User: The target is peptidyl-prolyl cis-trans isomerase.

Target sequence: MANPTALLETSLGNIKVELFADKMPLTAGNFVKLAKSGFYDGLHFHRVIDGFMLQFGCPHSKDPNSGRAGTGDGPDGTIKDEHPADAKLSNEPGTLSMANTGAPNSGSCQFFINTVNNSYLDWFTPGPSKHPVFGKVIEGMDVVKKIEKVRTRDDRPIEPVRMNKITVTE

Starting binder: EREEMLRYFREFLRKVAAEKPGADELTLQDIMRAAAFFQFFKRNGYELERSDFSDEEYEAALRLAEKIAEYRKENGGKEPLPPER

Modelled complex:
Amino acid sequence: MANPTALLETSLGNIKVELFADKMPLTAGNFVKLAKSGFYDGLHFHRVIDGFMLQFGCPHSKDPNSGRAGTGDGPDGTIKDEHPADAKLSNEPGTLSMANTGAPNSGSCQFFINTVNNSYLDWFTPGPSKHPVFGKVIEGMDVVKKIEKVRTRDDRPIEPVRMNKITVTE
Amino acid sequence: EREEMLRYFREFLRKVAAEKPGADELTLQDIMRAAAFFQFFKRNGYELERSDFSDEEYEAALRLAEKIAEYRKENGGKEPLPPER
């Protein structure tokens, strides 16, 4: 059984990702459920930091200028942190990882795409940050790098970067 | 645990002190790592005392705190934290 893929159709181009449902069934499954329901369609990247990552998935970002963008959760609330001892996936460039509040079991609908090596965020390394990786970019890393370089104010793209549609192929 | 996380924070601070003695050598990653440590202690109600640190560690922590304050001022009050909801 092959892992699902998702086509992320953004206003700056398309990004195709593999979702590690085989090793991260809870986390990848949560993404698939939300994507298939249309939850992510029309949302915007609300936090973009050159040399770090692109953050997405807040329902309040439907309005790209909302002051609440970044604070929202999905309709089913939070999911448990998935820390499988046999799948220590590092926050390497091109990986998709879960955003959280810093507290255990606080991931929900928001995720980020790493644009550089951010291994200090790994749940299995020393430190306070524990962000589980659940997917990776397999096509469109050039689009990821294009989004990384947009002009921002307070880390928010000045010209909104919209997720027009996410299509999951299982 | 407070003591385990304090040990990790002190290890990080010693590395910063040894490798990046000037404030202008601190990277965005260094600042975000420091902010995550500070947030952990604050969120859990763990007080940090001056006696928890050597002089070298404390000086590095002050430089990082200053850069966090600069980031906050330049970014509309936002903290330089890891991906957060």

Expert: All structures and binding effects here are computed predictions that only experiments could confirm.

User: What happens with arginine in place of the binder's Met32 and histidine in place of Asn75?

Expert: The pair ranks lower, so the starting binder remains the working design. Arg32 still meets the target's Phe52, but brings a charge to a nonpolar ring. His75 grazes only target Asp154, whereas asparagine also grazed Asp155, and binder Tyr71 loses its hydrogen bond to Asp155. Either replacement could be responsible.

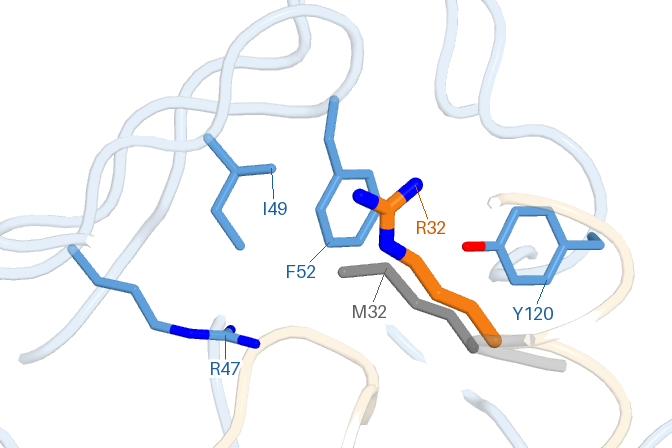
Arginine (orange) in place of Met32 (gray), with target Arg47, Ile49, Phe52 and Tyr120 in blue. Only one of the repeated predictions is pictured each time, with dashes for its possible hydrogen bonds; the description keeps to bonds found in a majority of the models.

User: What about glutamine in place of Arg33?

Expert: The ranking is about the same, and the replacement is not kept. Both side chains rest against the target's Tyr120 from the binder's second helix, suggesting that this contact needs no positive charge.

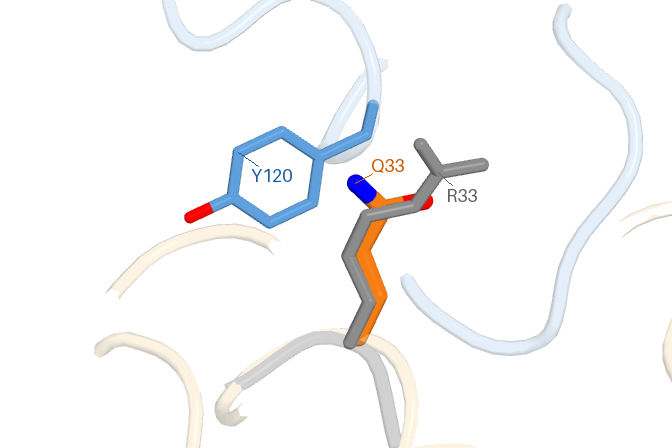
Glutamine in place of Arg33, with target Tyr120.

User: And phenylalanine in place of Gln29, with methionine in place of Phe40?

Expert: This is a large predicted loss, and both are dropped. In the working design, these second-helix positions touch the target's Tyr120 and Pro128, respectively. The variant cannot be placed reliably on the target, so there are no new contacts to explain the loss.

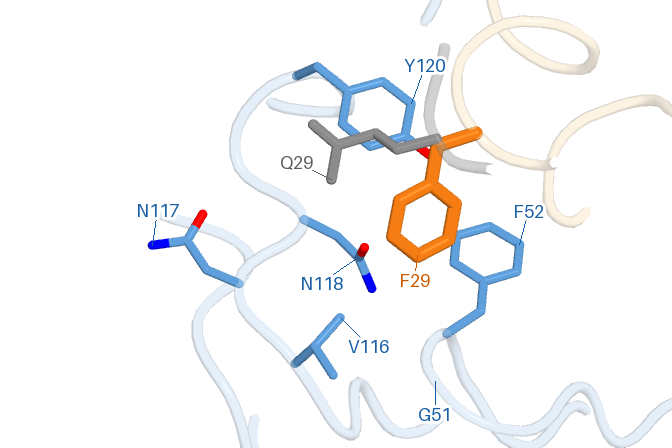
Phenylalanine in place of Gln29, with target Gly51, Phe52, Asn117 and Tyr120.

User: Suppose glutamine in place of Arg33 comes with arginine in place of Asn75.

Expert: That makes a better predicted binder, which becomes the working design. Gln33 keeps the contact with target Tyr120. In the binder's loop, Asn75 only brushed the target's Asp154 and Asp155, whereas the longer, positive arginine forms a salt bridge with Asp155. Binder Met32 and Pro82 also gain contacts with target Tyr120 and His131, respectively. Since Gln33 alone was neutral, Arg75 probably supplies the gain.

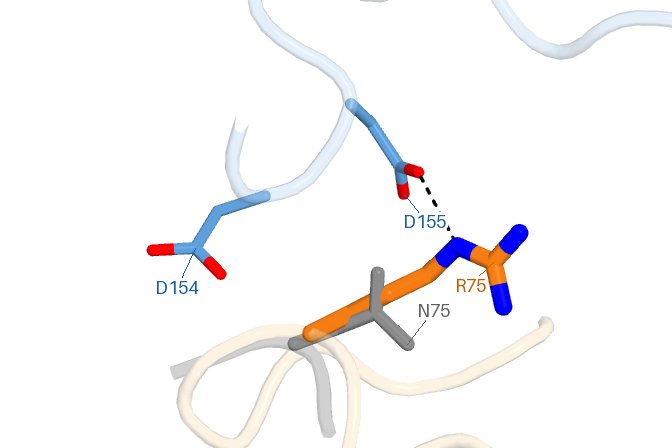
Arginine in place of Asn75, with target Asp154 and Asp155.

User: How does valine in place of Leu81 fare?

Expert: It ranks about level, and leucine stays. This position in the binder's tail hydrogen-bonds to the target's Arg47 through its backbone, which a shorter side chain still allows.

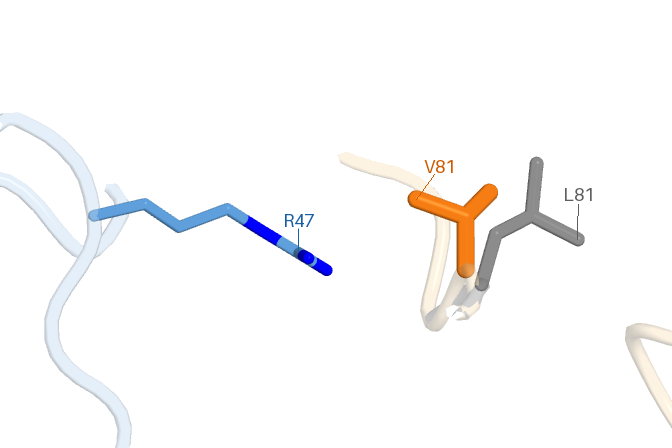
Valine in place of Leu81, with target Arg47.

User: What does tyrosine in place of Glu84 do?

Expert: It gives a predicted gain and joins the working design. Like glutamate, this tail residue makes a backbone hydrogen bond to the target's Gln55 and touches Thr101, but it also reaches Gly102 and His131. Binder Met32 picks up target Ile49 as well. The broad aromatic ring probably covers this surface better than a flexible acid does.

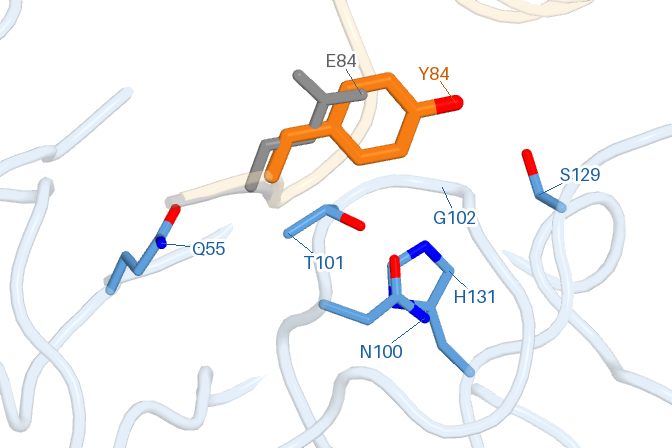
Tyrosine in place of Glu84, with target Gln55, Thr101, Gly102 and His131.

User: What about methionine in place of Phe40 on its own?

Expert: The result is a poorer predicted binder, so Phe40 is retained. Methionine still meets the target's Pro128, and new contacts appear around Pro128 and Ser129, but binder Met5 loses its hold on target Gly127 and Pro128. A flat ring may sit better against proline and help position the neighboring helix.

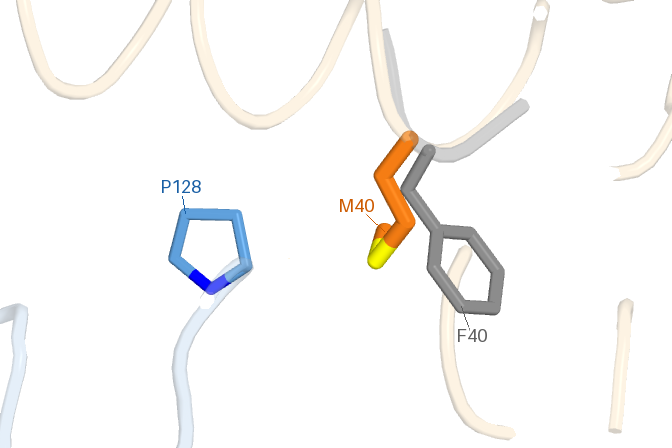
Methionine in place of Phe40, with target Pro128.

User: And valine in place of Arg43?

Expert: Predicted binding is essentially unchanged, as is the working design. From the second helix, arginine touches the target's Gly102 and hydrogen-bonds to its backbone, while valine makes no lasting contact. That bond apparently adds little, perhaps because water can substitute for it.

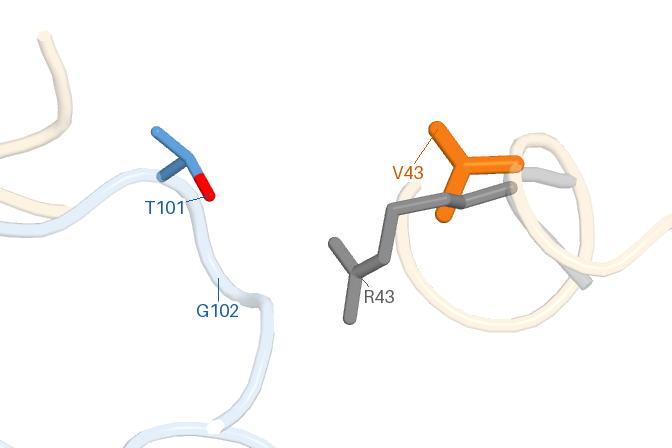
Valine in place of Arg43, with target Thr101 and Gly102.

User: What comes of isoleucine in place of Met32?

Expert: This step ranks higher and is carried forward. Methionine lay against the target's Ile49 and Phe52, while isoleucine lies against Phe52 and Tyr120. A stiffer, branched hydrophobic side chain may fit these aromatic rings more snugly, with less flexibility to give up.

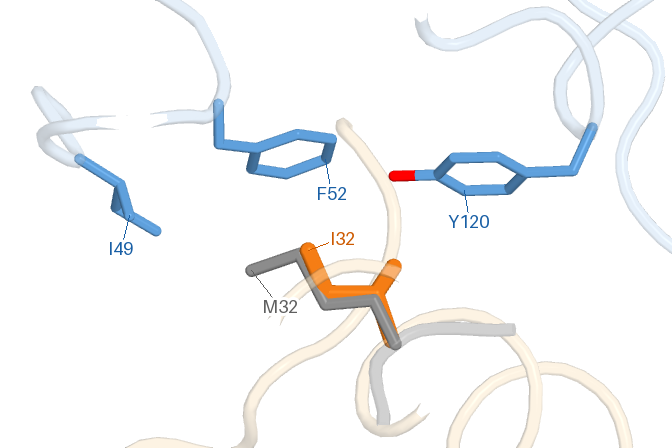
Isoleucine in place of Met32, with target Ile49, Phe52 and Tyr120.

User: How about proline in place of Phe40, together with aspartate in place of Pro83?

Expert: The variant ranks far lower and is set aside. Binder Pro83 fills a pocket formed by the target's Phe52, Met53, Phe112, Leu121 and His131, with a backbone hydrogen bond to Asn100. Aspartate trades these for a salt bridge to target Arg47 and a backbone bond to Gln55, and its binder neighbors Pro82 and Tyr84 lose their backbone bonds. Pro40 still touches target Pro128, though proline tends to disrupt helices. Losing the pocket contacts is a plausible cause, but neither replacement is isolated.

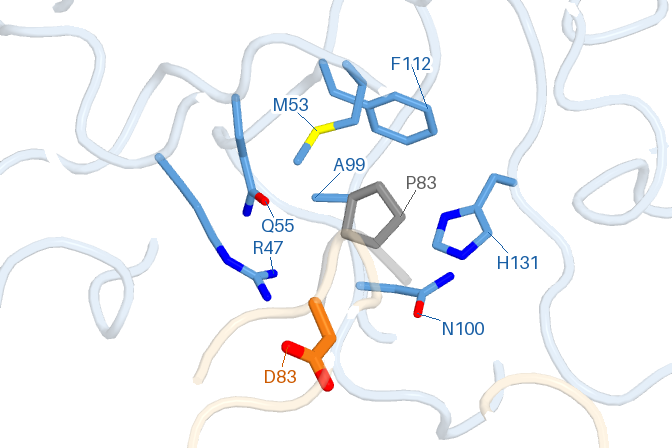
Aspartate in place of Pro83, with target Arg47, Met53, Gln55, Asn100, Phe112 and His131.

User: What happens with asparagine in place of Leu28?

Expert: A large predicted loss follows, so leucine stays. From the second helix, Leu28 only skims the target's Ile49, Asp50, Gly51 and Phe52, and asparagine skims just Asp50. Binder Gln29 also switches its hydrogen bond from the backbone of target Gly51 to that of Asn117. Such light contacts hardly explain the size of the loss; leucine may help seat the helix or stabilize the binder's fold.

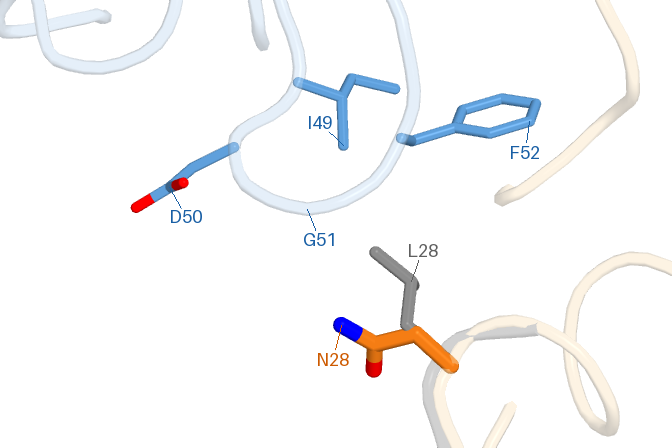
Asparagine in place of Leu28, with target Ile49, Asp50, Gly51 and Phe52.

User: And arginine in place of Lys78?

Expert: The two rank about equally, and lysine remains. In the binder's loop, lysine leans on the target's Asp154. Arginine adds a hydrogen bond to that residue's backbone and a contact with Asp155, but sits near the target's Arg156, where repulsion may cancel the benefit.

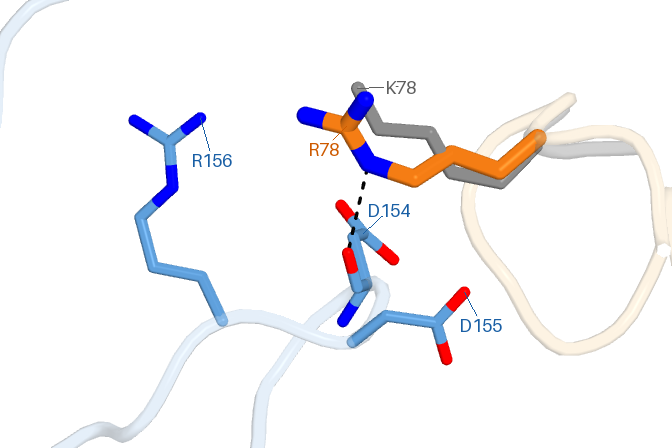
Arginine in place of Lys78, with target Asp154, Asp155 and Arg156.

User: What about phenylalanine in place of Leu81, plus methionine in place of Arg85?

Expert: There is no clear predicted change, and neither is adopted. Phe81 preserves the backbone bond to target Arg47. Met85 gives up arginine's salt bridge to the target's Asp73 and hydrogen bond to Ser106, but keeps the backbone bond to Asn100, still lies along Asn100, Thr101 and Gln110, and adds Ala99. A long side chain may matter more here than charge, although the two replacements could offset each other.

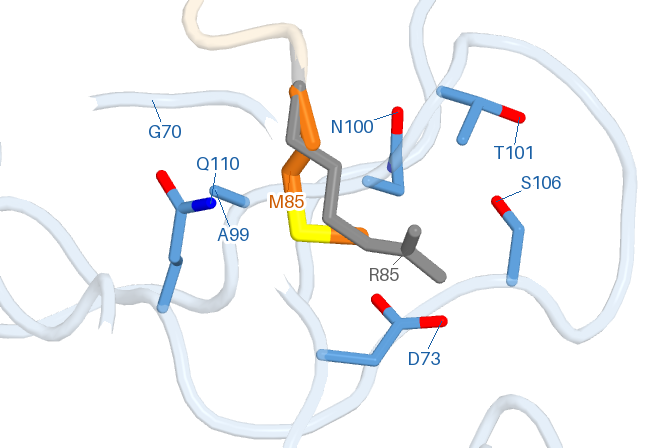
Methionine in place of Arg85, with target Asp73, Ala99, Asn100, Thr101, Ser106 and Gln110.

User: How does tyrosine in place of Pro82 fare?

Expert: It is a far poorer predicted binder and is not kept. The backbone bond to the target's Arg47 survives, but proline's contact with Leu121 disappears, as does the backbone bond from binder Gly76 to target Asp154. Proline's compact ring probably both fits this spot and holds the tail in shape.

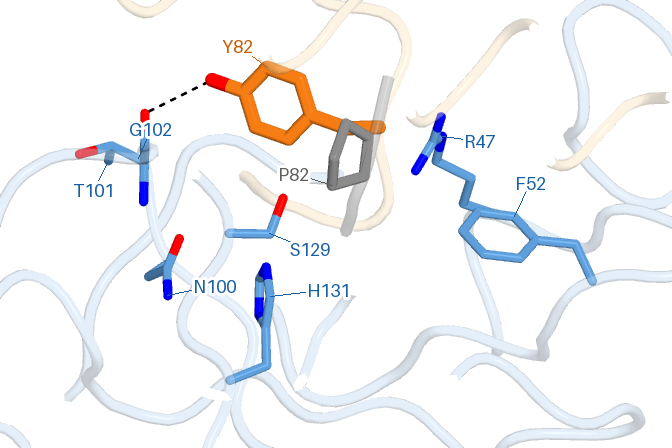
Tyrosine in place of Pro82, with target Arg47, Phe52, Ser129 and His131.

User: What does aspartate in place of Tyr8 do?

Expert: The ranking hardly moves, so the working design keeps tyrosine. Both residues touch the target's Pro126 from the first helix, and aspartate adds a hydrogen bond to the backbone of Gly127. That bond may make up for the lost ring, or the position may simply contribute little.

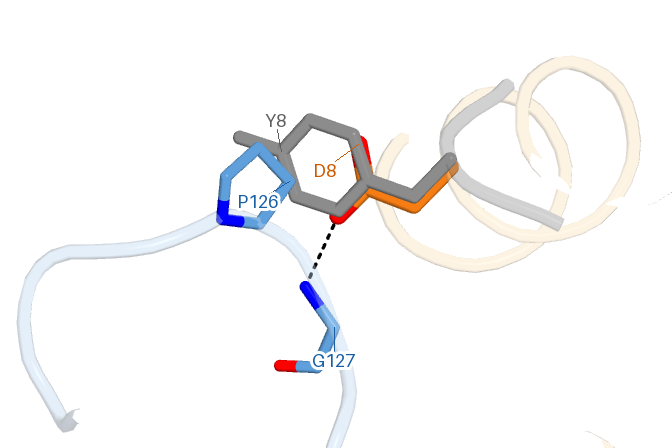
Aspartate in place of Tyr8, with target Pro126 and Gly127.

User: And aspartate in place of Leu81, with glutamine in place of Pro83?

Expert: Together they bring a large predicted loss and are discarded. Asp81 retains the backbone bond to target Arg47, but Gln83 leaves proline's pocket and touches only target Gly102. The tail seems to slip: binder Tyr84 now bonds to the backbone of target Asn100 and releases Gln55, while binder Pro82 loses its bond to Arg47. This points toward position 83, though Asp81 may contribute.

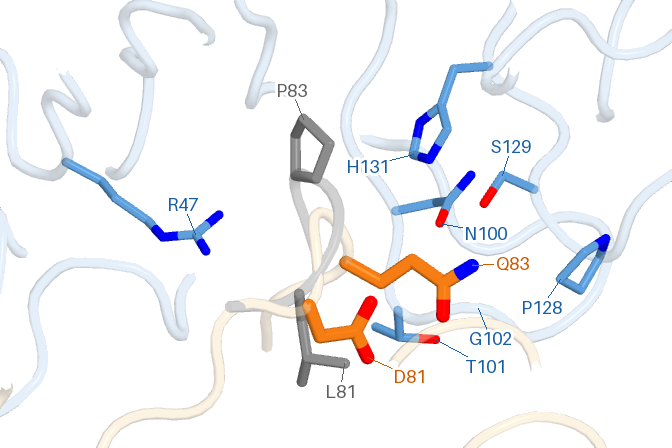
Glutamine in place of Pro83 and aspartate in place of Leu81, with target Arg47, Asn100, Gly102 and His131.

User: What about histidine in place of Tyr8 and leucine in place of Ala36?

Expert: This step ranks much lower, leaving the working design as it is. His8 keeps the contact with target Pro126. Ala36, in the second helix, just grazed the target's Pro128 and Ser129, whereas leucine presses against Tyr120 and Ser129. Binder Tyr71 and Gly76 lose their hydrogen bonds, and Pro82 loses target Leu121. The extra bulk may shift the binder, but histidine's share is unknown.

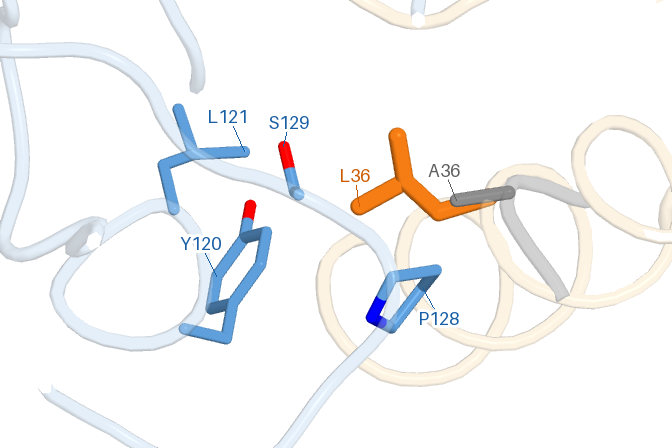
Leucine in place of Ala36, with target Tyr120, Leu121, Pro128 and Ser129.

User: Which design ranks highest overall?

Expert: The working design, carrying Ile32, Gln33, Arg75 and Tyr84, is a far better predicted binder than the start, with a confidently modelled interface.

Its sequence: EREEMLRYFREFLRKVAAEKPGADELTLQDIIQAAAFFQFFKRNGYELERSDFSDEEYEAALRLAEKIAEYRKERGGKEPLPPYR

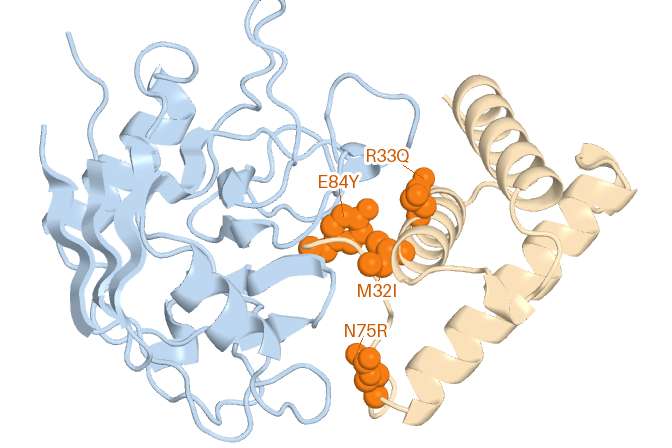
The final complex, with the target pale blue, the binder pale orange and side chains that differ from the start as orange spheres.

User: What does this target want from a binder?

Expert: The predictions favor a tail whose backbone bonds to the target's Arg47, Gln55 and Asn100. Within it, they favor proline at 82, proline at 83 for the largely hydrophobic pocket, and tyrosine at 84. Elsewhere on the binder, they favor branched, nonpolar Ile32 against target Phe52 and Tyr120, aromatic Phe40 against target Pro128, positive Arg75 beside target Asp155, and hydrophobic Leu28. Binder positions 8, 33, 43, 78, 81 and 85 appear to allow some variation.

They argue against polar residues at binder positions 28 and 83 and a bulky ring at 82, and perhaps against charge at 32 or bulk at 36. The warnings for 32, 36 and 83 rest on paired replacements. Across these steps, extra polar contacts alone often bring no predicted gain, while every variant that loses the pocket contacts ranks far lower.